# Side-chain changes in a minibinder for Halomonadaceae glutathione peroxidase

The target is glutathione peroxidase from Halomonadaceae.

Target sequence: MKKIVATILVLAANSAWACPGYLDQTYRQLHSRDSINLCEAYEGQPMLVVNTASQCGFRGQFGELEELYQTYQDRGLAVVGFASDDFNQEADTEKEAADVCRVNYGVSFTMIAPTPVTGDNANPLFSMIRSQGEGPEWNFYKYVLNPEGALTASFPSRVAPSDEELVDAVESVLKQ

Starting minibinder: RREPSRDLRRAIAFHRDMQEWAEEVRAAGRTQTDEGVTLEDLRNDLAGNRERIERLEEEDRRRQ

Structure prediction before any mutation:
Amino acid sequence: MKKIVATILVLAANSAWACPGYLDQTYRQLHSRDSINLCEAYEGQPMLVVNTASQCGFRGQFGELEELYQTYQDRGLAVVGFASDDFNQEADTEKEAADVCRVNYGVSFTMIAPTPVTGDNANPLFSMIRSQGEGPEWNFYKYVLNPEGALTASFPSRVAPSDEELVDAVESVLKQ
Amino acid sequence: RREPSRDLRRAIAFHRDMQEWAEEVRAAGRTQTDEGVTLEDLRNDLAGNRERIERLEEEDRRRQ
Repeated sequence: MKKIVATILVLAANSAWACPGYLDQTYRQLHSRDSINLCEAYEGQPMLVVNTASQCGFRGQFGELEELYQTYQDRGLAVVGFASDDFNQEADTEKEAADVCRVNYGVSFTMIAPTPVTGDNANPLFSMIRSQGEGPEWNFYKYVLNPEGALTASFPSRVAPSDEELVDAVESVLKQ
Repeated sequence: RREPSRDLRRAIAFHRDMQEWAEEVRAAGRTQTDEGVTLEDLRNDLAGNRERIERLEEEDRRRQ
């Protein structure tokens, strides 16, 4: 009896392929020749997205973001930092920017090389955020995306990664 | 169309918020926020945002 293996089908076409176009983008990693496609890397995972600059007064939040990442990475949270000089506070070289976040603050989550995050030239992910009226107004805005890639919460610079509202938003998109 | 863009309005509002934050720190007799942002950090951030505001103002004028 060659019966249907409908059981399997289930897998091929599901959300494994349904990734929004603004996440199906390839970005070069900070101070690296390597690139990452966020859809290929993180499809089905909730994400915390942050626009950063290494010379900003809020740069101490790199350490708090790393603590948040360490707390939630095993529960599926992706954390992705988008370096940008749009607010005139990024280091002159990617090496300097990487030294600040990775060496001084111990960042181990994905950092993207500097890219526009504001205006009509914003990269695709930040263009989507801007189209919803949530575009960043300074460095260290934080954006919570659910496992389907939809924006569910946004937070300005002064809301720390440890603030209850932000932690609650992250927990609301985690599985379990 | 003669009104400032959304981006410009938000940059100005943020500038005001940062100025108030710096004033609060000074009024409390402190040199930094609880988060460790110093008055020098805030001054540098305000200068950067002023430059951004000038750029946005120029862009708005070109739209006219």

All structures and binding outcomes here come from computation, and none from experiment.

## Aspartates on the binder's helices

The first mutant, D41E, is predicted to bind worse than the starting design. Asp41, in the binder's helix 2, rests against the target's Gly57 and forms a salt bridge with its Arg59. With glutamate there, the complex cannot be modelled with confidence. The charge is the same, so the likely problem is length: an extra methylene may be hard to fit so near the target's backbone. The starting sequence remains the working design, the one on which each new substitution is made and against which it is judged.

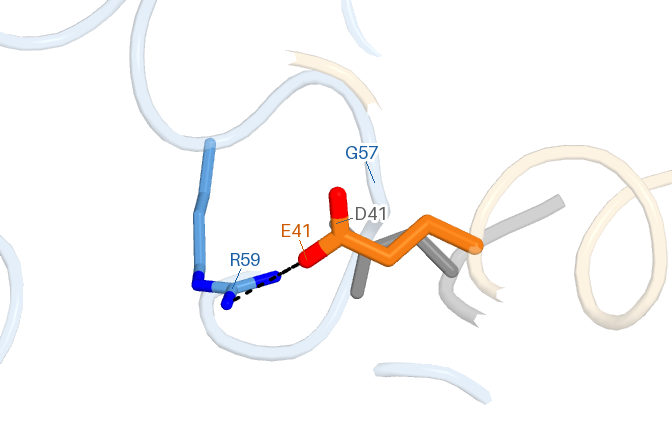
D41E beside the target's Gly57 and Arg59, with the old side chain in gray, the new one in orange and target residues in blue. In every panel, a dashed line is a polar contact in that particular model; only those that persist from model to model count as bonds in the text.

D7G, in helix 1, leaves predicted affinity essentially unchanged. Asp7 forms a salt bridge with the target's Arg130, whereas glycine only grazes the target's Glu137. Elsewhere, the binder's Glu24 picks up a salt bridge with the target's Arg158. Either the Arg130 pairing is worth little, as is common for exposed salt bridges, or the new one makes up for it. The working design keeps Asp7.

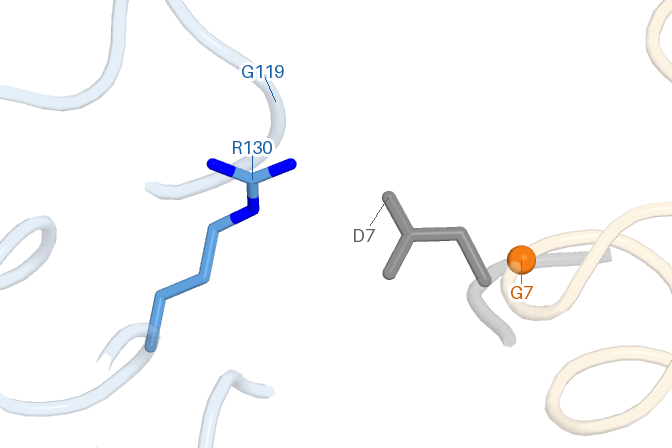
D7G, shown with the target's Gly119 and Arg130.

D45L is expected to hurt binding. From helix 2, Asp45 hydrogen-bonds to the backbone of the target's Gly57 and to its Gln89, while lying against its Trp138. The leucine mutant yields no reliable bound structure. Leucine branches at the same carbon as aspartate but has no polar atoms in its side chain, so it probably covers the target's polar groups without satisfying them. Asp45 stays.

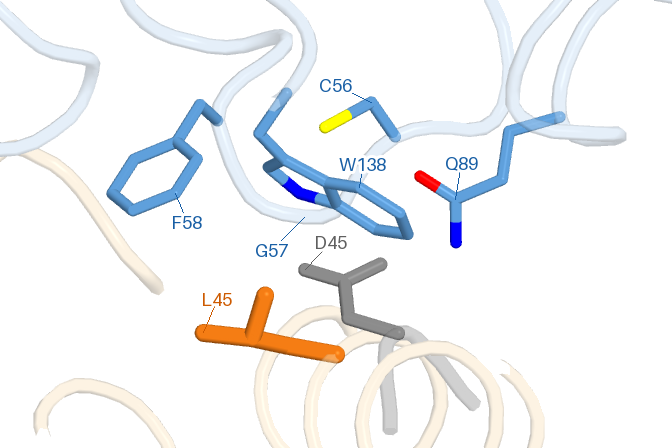
D45L among the target's Cys56, Gly57, Phe58, Gln89 and Trp138.

## The target-facing side of helix 1

W21Y is predicted to improve binding greatly. Trp21 packs against the target's Phe58 and Arg158, and tyrosine does the same. An aromatic ring suits this spot because it can lie against both another ring and the flat guanidinium group of an arginine.

The new contacts appear elsewhere on the binder: Met18 reaches the target's Phe58, Glu24 forms a salt bridge with Arg158, and Glu35 hydrogen-bonds to Gln61. A plausible reading is that the smaller ring preserves the aromatic packing while letting its neighbors settle against the target. This mutant becomes the working design.

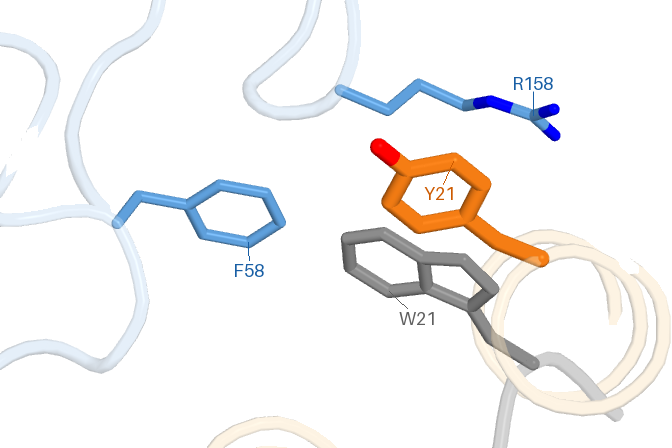
W21Y next to the target's Phe58 and Arg158.

With F14W, predicted affinity is lower. Phe14 sits against the target's Glu137, Trp138 and Tyr141, and tryptophan touches the same residues. The visible loss is on helix 2, where the binder's Arg52 gives up its salt bridge, backbone hydrogen bond and packing with the target's Glu137. The bulkier ring may disturb the arrangement around that glutamate, a reminder that a substitution can keep its own contacts at a neighbor's expense. Phe14 is retained.

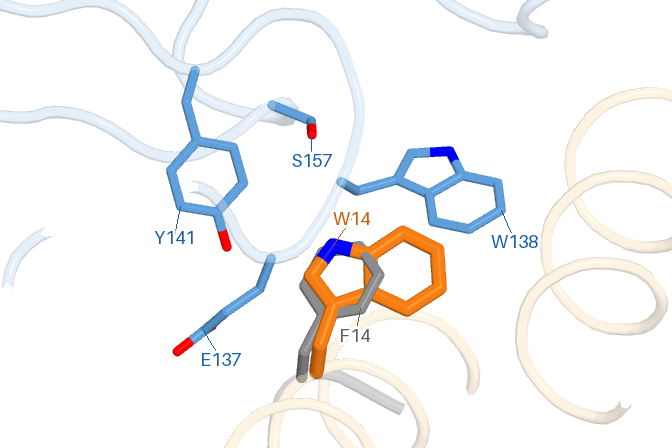
F14W with the target's Glu137, Trp138, Tyr141 and Ser157.

E24Q is predicted to impair binding. In the working design, Glu24 pairs with the target's Arg158, but glutamine makes no lasting contact with the target. Because the two side chains are nearly the same size and shape, the loss of negative charge is the most likely cause. The substitution is not carried forward.

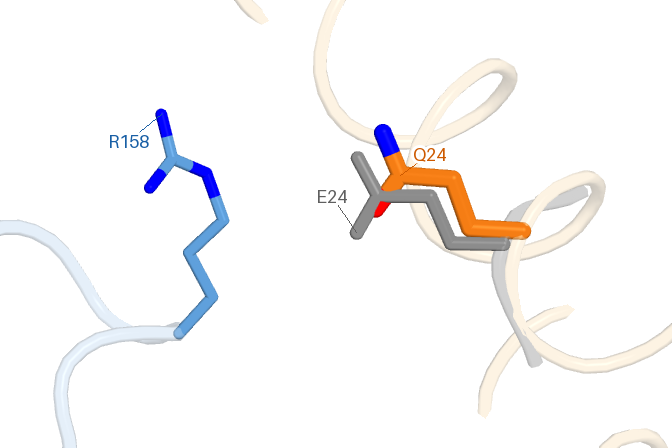
E24Q near the target's Arg158.

The R10A mutant is predicted to bind far worse. Arg10 hydrogen-bonds to the backbone of the target's Gly133 and Gly135, and it both packs against Glu137 and forms a salt bridge with it. Alanine keeps only the packing, and the binder's Arg52 also stops packing against Glu137. Arginine seems well matched to this target loop, since its long side chain offers hydrogen-bond donors to backbone carbonyls and a positive charge to the nearby acid. A methyl group supplies neither, and Arg10 stays.

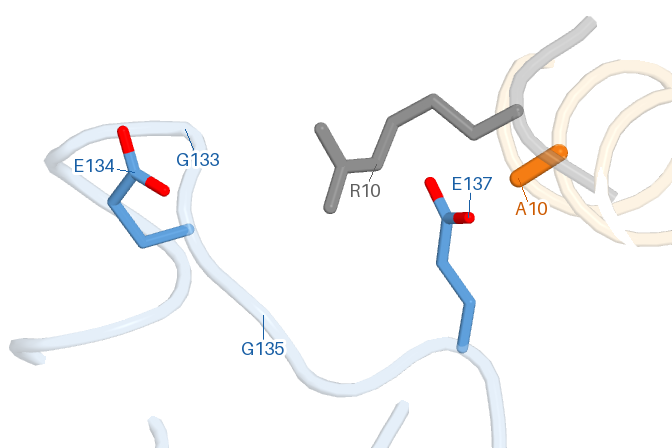
R10A beside the target's Gly133, Glu134, Gly135 and Glu137.

## Position 45 and the loop between the helices

D45N is expected to hurt binding severely. In the working design, Asp45 hydrogen-bonds to the target's Trp138 as well as to Gln89 and the Gly57 backbone. No dependable binding mode emerges with asparagine. The shape hardly changes, but the charge disappears and an oxygen that accepts hydrogen bonds becomes an NH2 group that donates them. This suggests that the site needs a carboxylate to receive the target's NH groups, and that polarity alone is not enough. The mutant is set aside.

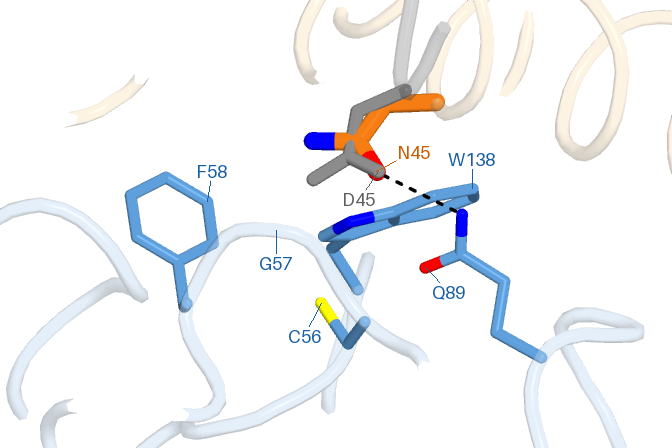
D45N among the target's Cys56, Gly57, Phe58, Gln89 and Trp138.

Predicted affinity is also much lower with D45P. The bound arrangement is again uncertain, and proline's side chain could make none of the hydrogen bonds that Asp45 makes to the target. Proline also lacks a backbone NH and may distort helix 2. Since leucine and asparagine are unfavorable here too, the missing carboxylate is the simplest shared explanation. The working design is unchanged.

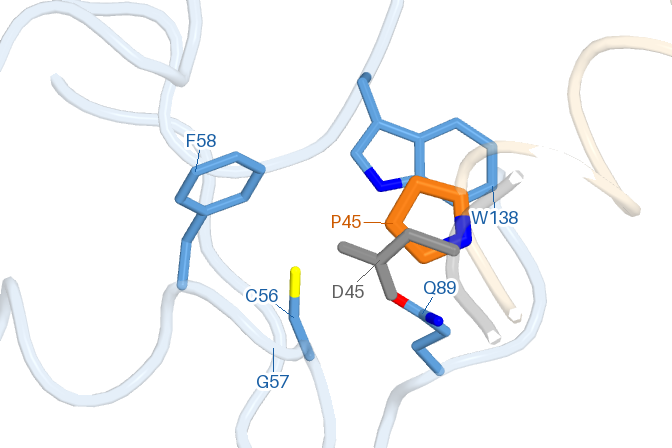
D45P, shown with the target's Cys56, Gly57, Phe58, Gln89 and Trp138.

E35L, in the binder's connecting loop, is predicted to impair binding sharply. Glu35 hydrogen-bonds to the target's Gln61 but also lies near the like charge of its Glu64. Leucine removes that potential repulsion and packs against Gln61, Glu64 and Ala160, at the cost of the hydrogen bond. The polar interaction apparently matters more, and a hydrophobic side chain is probably a poor neighbor for an amide and a carboxylate. Leucine is not adopted.

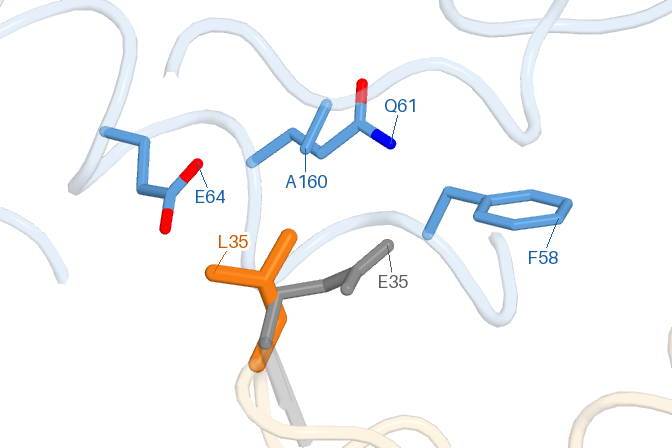
E35L with the target's Phe58, Gln61, Glu64 and Ala160.

## Around the target's Arg158 and Glu137

Y21Q is predicted to bind much worse. Tyr21 lies against the target's Phe58 and Arg158, and with glutamine in its place the binder cannot be positioned reliably. Tryptophan and tyrosine both present a broad, flat face to these residues, which a flexible amide side chain cannot match. Taken together, the variants suggest that position 21 needs an aromatic ring, with tyrosine the better fit. Tyr21 remains.

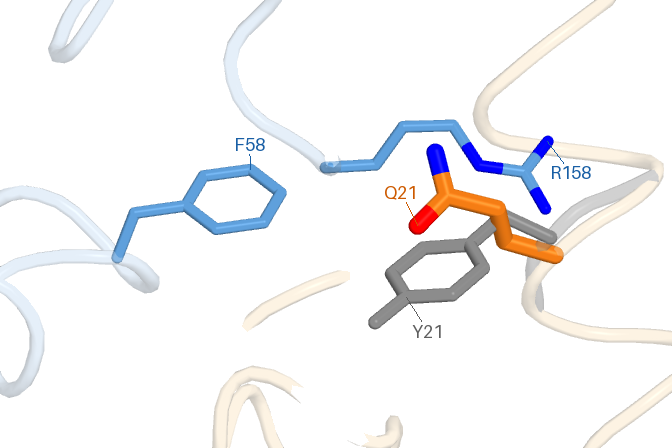
Y21Q laid onto the earlier design's pose, with the target's Phe58 and Arg158.

For D17I, the expected effect is a large drop in affinity. Asp17, a helical turn from the binder's Tyr21, forms a salt bridge with the target's Arg158. The isoleucine mutant gives no trustworthy model of the complex. Removing the acid probably deprives Arg158 of an important partner, although isoleucine's branched bulk could also contribute. Asp17 is kept.

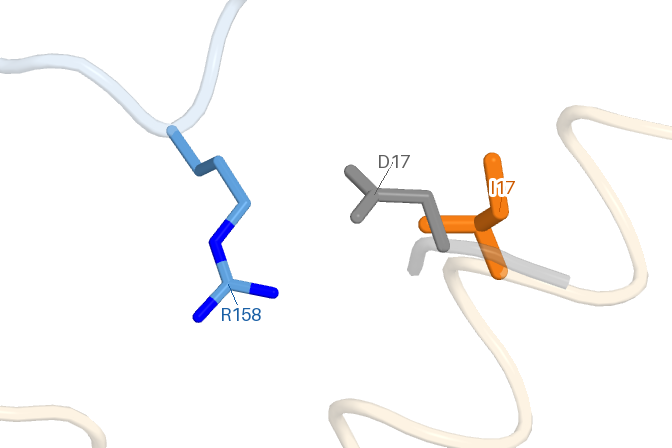
D17I near the target's Arg158.

R52H is expected to hurt binding. Arg52, in helix 2, packs against the target's Phe87 and Glu137, and it engages Glu137 through a salt bridge and a backbone hydrogen bond. Histidine, which is shorter and mostly neutral, keeps the Phe87 contact but otherwise turns to the target's Thr118 and hydrogen-bonds to the backbone of Asp86.

The binder also shifts on the target. Its Arg6 gains packing and a backbone hydrogen bond at Gly133, and its Met18 moves from Phe58 to Trp138. Meanwhile, its Phe14 leaves Glu137 and its Asp17 loses the salt bridge to Arg158. The reach and charge of Arg52 therefore seem to help hold the whole binder in position, and the arginine stays.

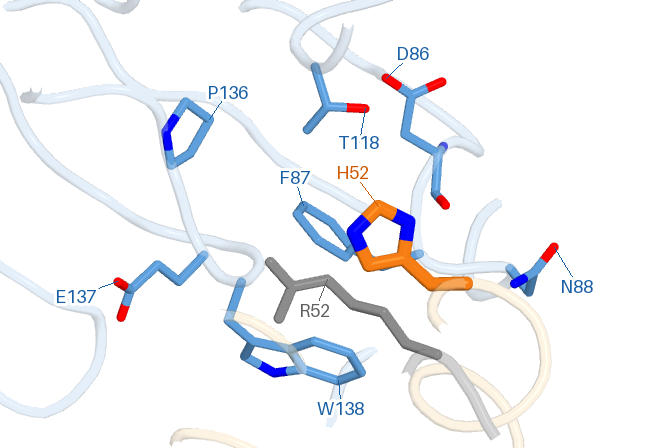
R52H with the target's Asp86, Phe87, Asn88, Thr118, Pro136, Glu137 and Trp138.

## The connecting loop and helix 2

E35D is predicted to improve binding. Like glutamate, aspartate hydrogen-bonds to the target's Gln61 and sits near its Glu64, but it also packs against Ala160. The shorter side chain may let the loop fit more snugly while preserving the hydrogen bond that leucine cannot make. The neighboring like charge is evidently tolerated in the model. E35D joins W21Y in the working design.

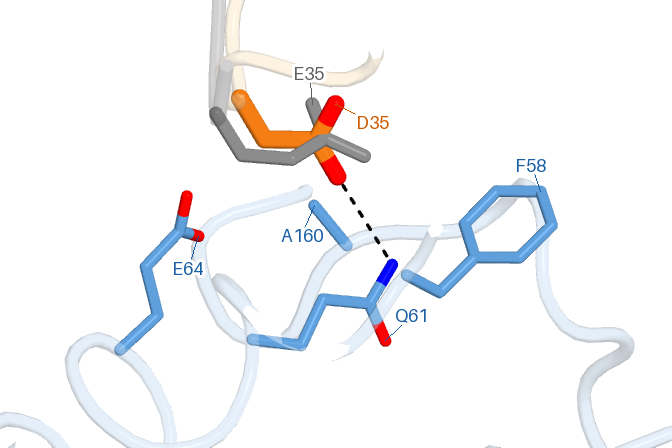
E35D with the target's Phe58, Gln61, Glu64 and Ala160.

D45N, made this time on the design carrying Asp35, is again predicted to bind far worse. Aspartate still hydrogen-bonds to the target's Gly57 backbone, Gln89 and Trp138, while asparagine still leaves the binding mode unresolved. The change in the loop does not appear to relax the need for a carboxylate, so Asp45 remains.

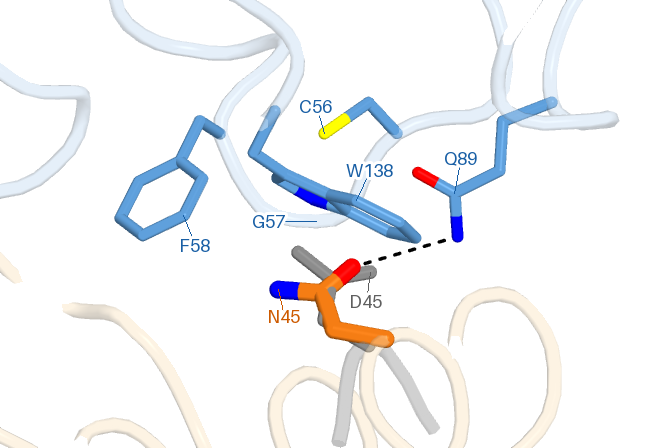
D45N in the Asp35 design, with the target's Cys56, Gly57, Phe58, Gln89 and Trp138.

With N49M, predicted affinity is higher. Asn49, in helix 2, packs against the target's Trp138, as does methionine. A flexible, nonpolar side chain containing sulfur is probably a better partner for the indole ring than a small amide is. The gain comes even though the binder's Glu24 loses its salt bridge to Arg158 and its Arg52 no longer packs against Glu137, so the contacts alone do not fully explain it. N49M is carried forward.

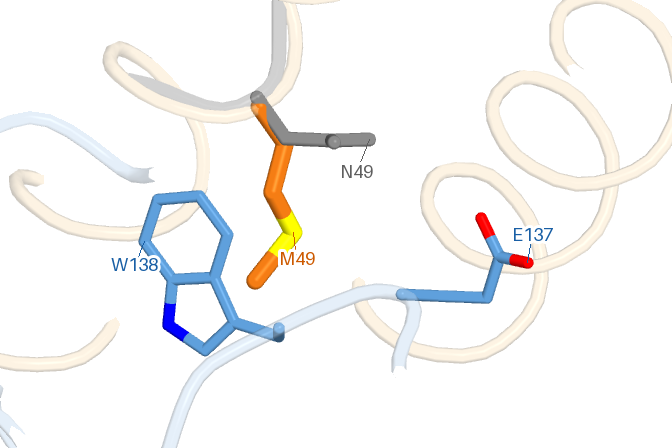
N49M beside the target's Glu137 and Trp138.

## What the target wants from a binder

The best design is W21Y+E35D+N49M. It is predicted to bind far better than the starting design, and its interface is modelled with confidence.

Final sequence: RREPSRDLRRAIAFHRDMQEYAEEVRAAGRTQTDDGVTLEDLRNDLAGMRERIERLEEEDRRRQ

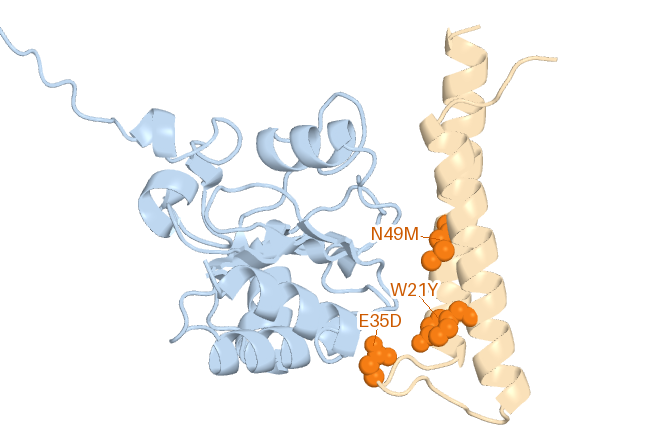
The whole final complex, with the target in pale blue, the binder in pale orange and the side chains that differ from the start as orange spheres.

The predictions favor short acidic side chains at several binder positions. Asp45 serves the site formed by the target's Gly57, Gln89 and Trp138, and every replacement tried is unfavorable. Asp41 pairs with the target's Arg59, Asp17 with Arg158, and Asp35 with Gln61. Glutamate is preferred to glutamine at position 24, although its salt bridge is absent from the final model, while Asp7 appears dispensable.

Around the target's Glu137, the predictions favor arginine at binder positions 10 and 52, with Arg10 also reaching the backbone of Gly133 and Gly135. Packing is best served by moderately sized rings and methionine: Tyr21 against the target's Arg158, Phe14 against Trp138 and Tyr141, and Met49 against Trp138. The binder's Met18 and Val37 cover the target's Phe58 in the final model, though neither is varied here.

The same predictions argue against hydrophobic residues at binder positions 17, 35 and 45, a neutral amide or proline at 45, and shorter replacements for Arg10 or Arg52. They also disfavor losing the ring at 21 and using more bulk than needed, whether glutamate at 35 or 41 or tryptophan at 14 or 21.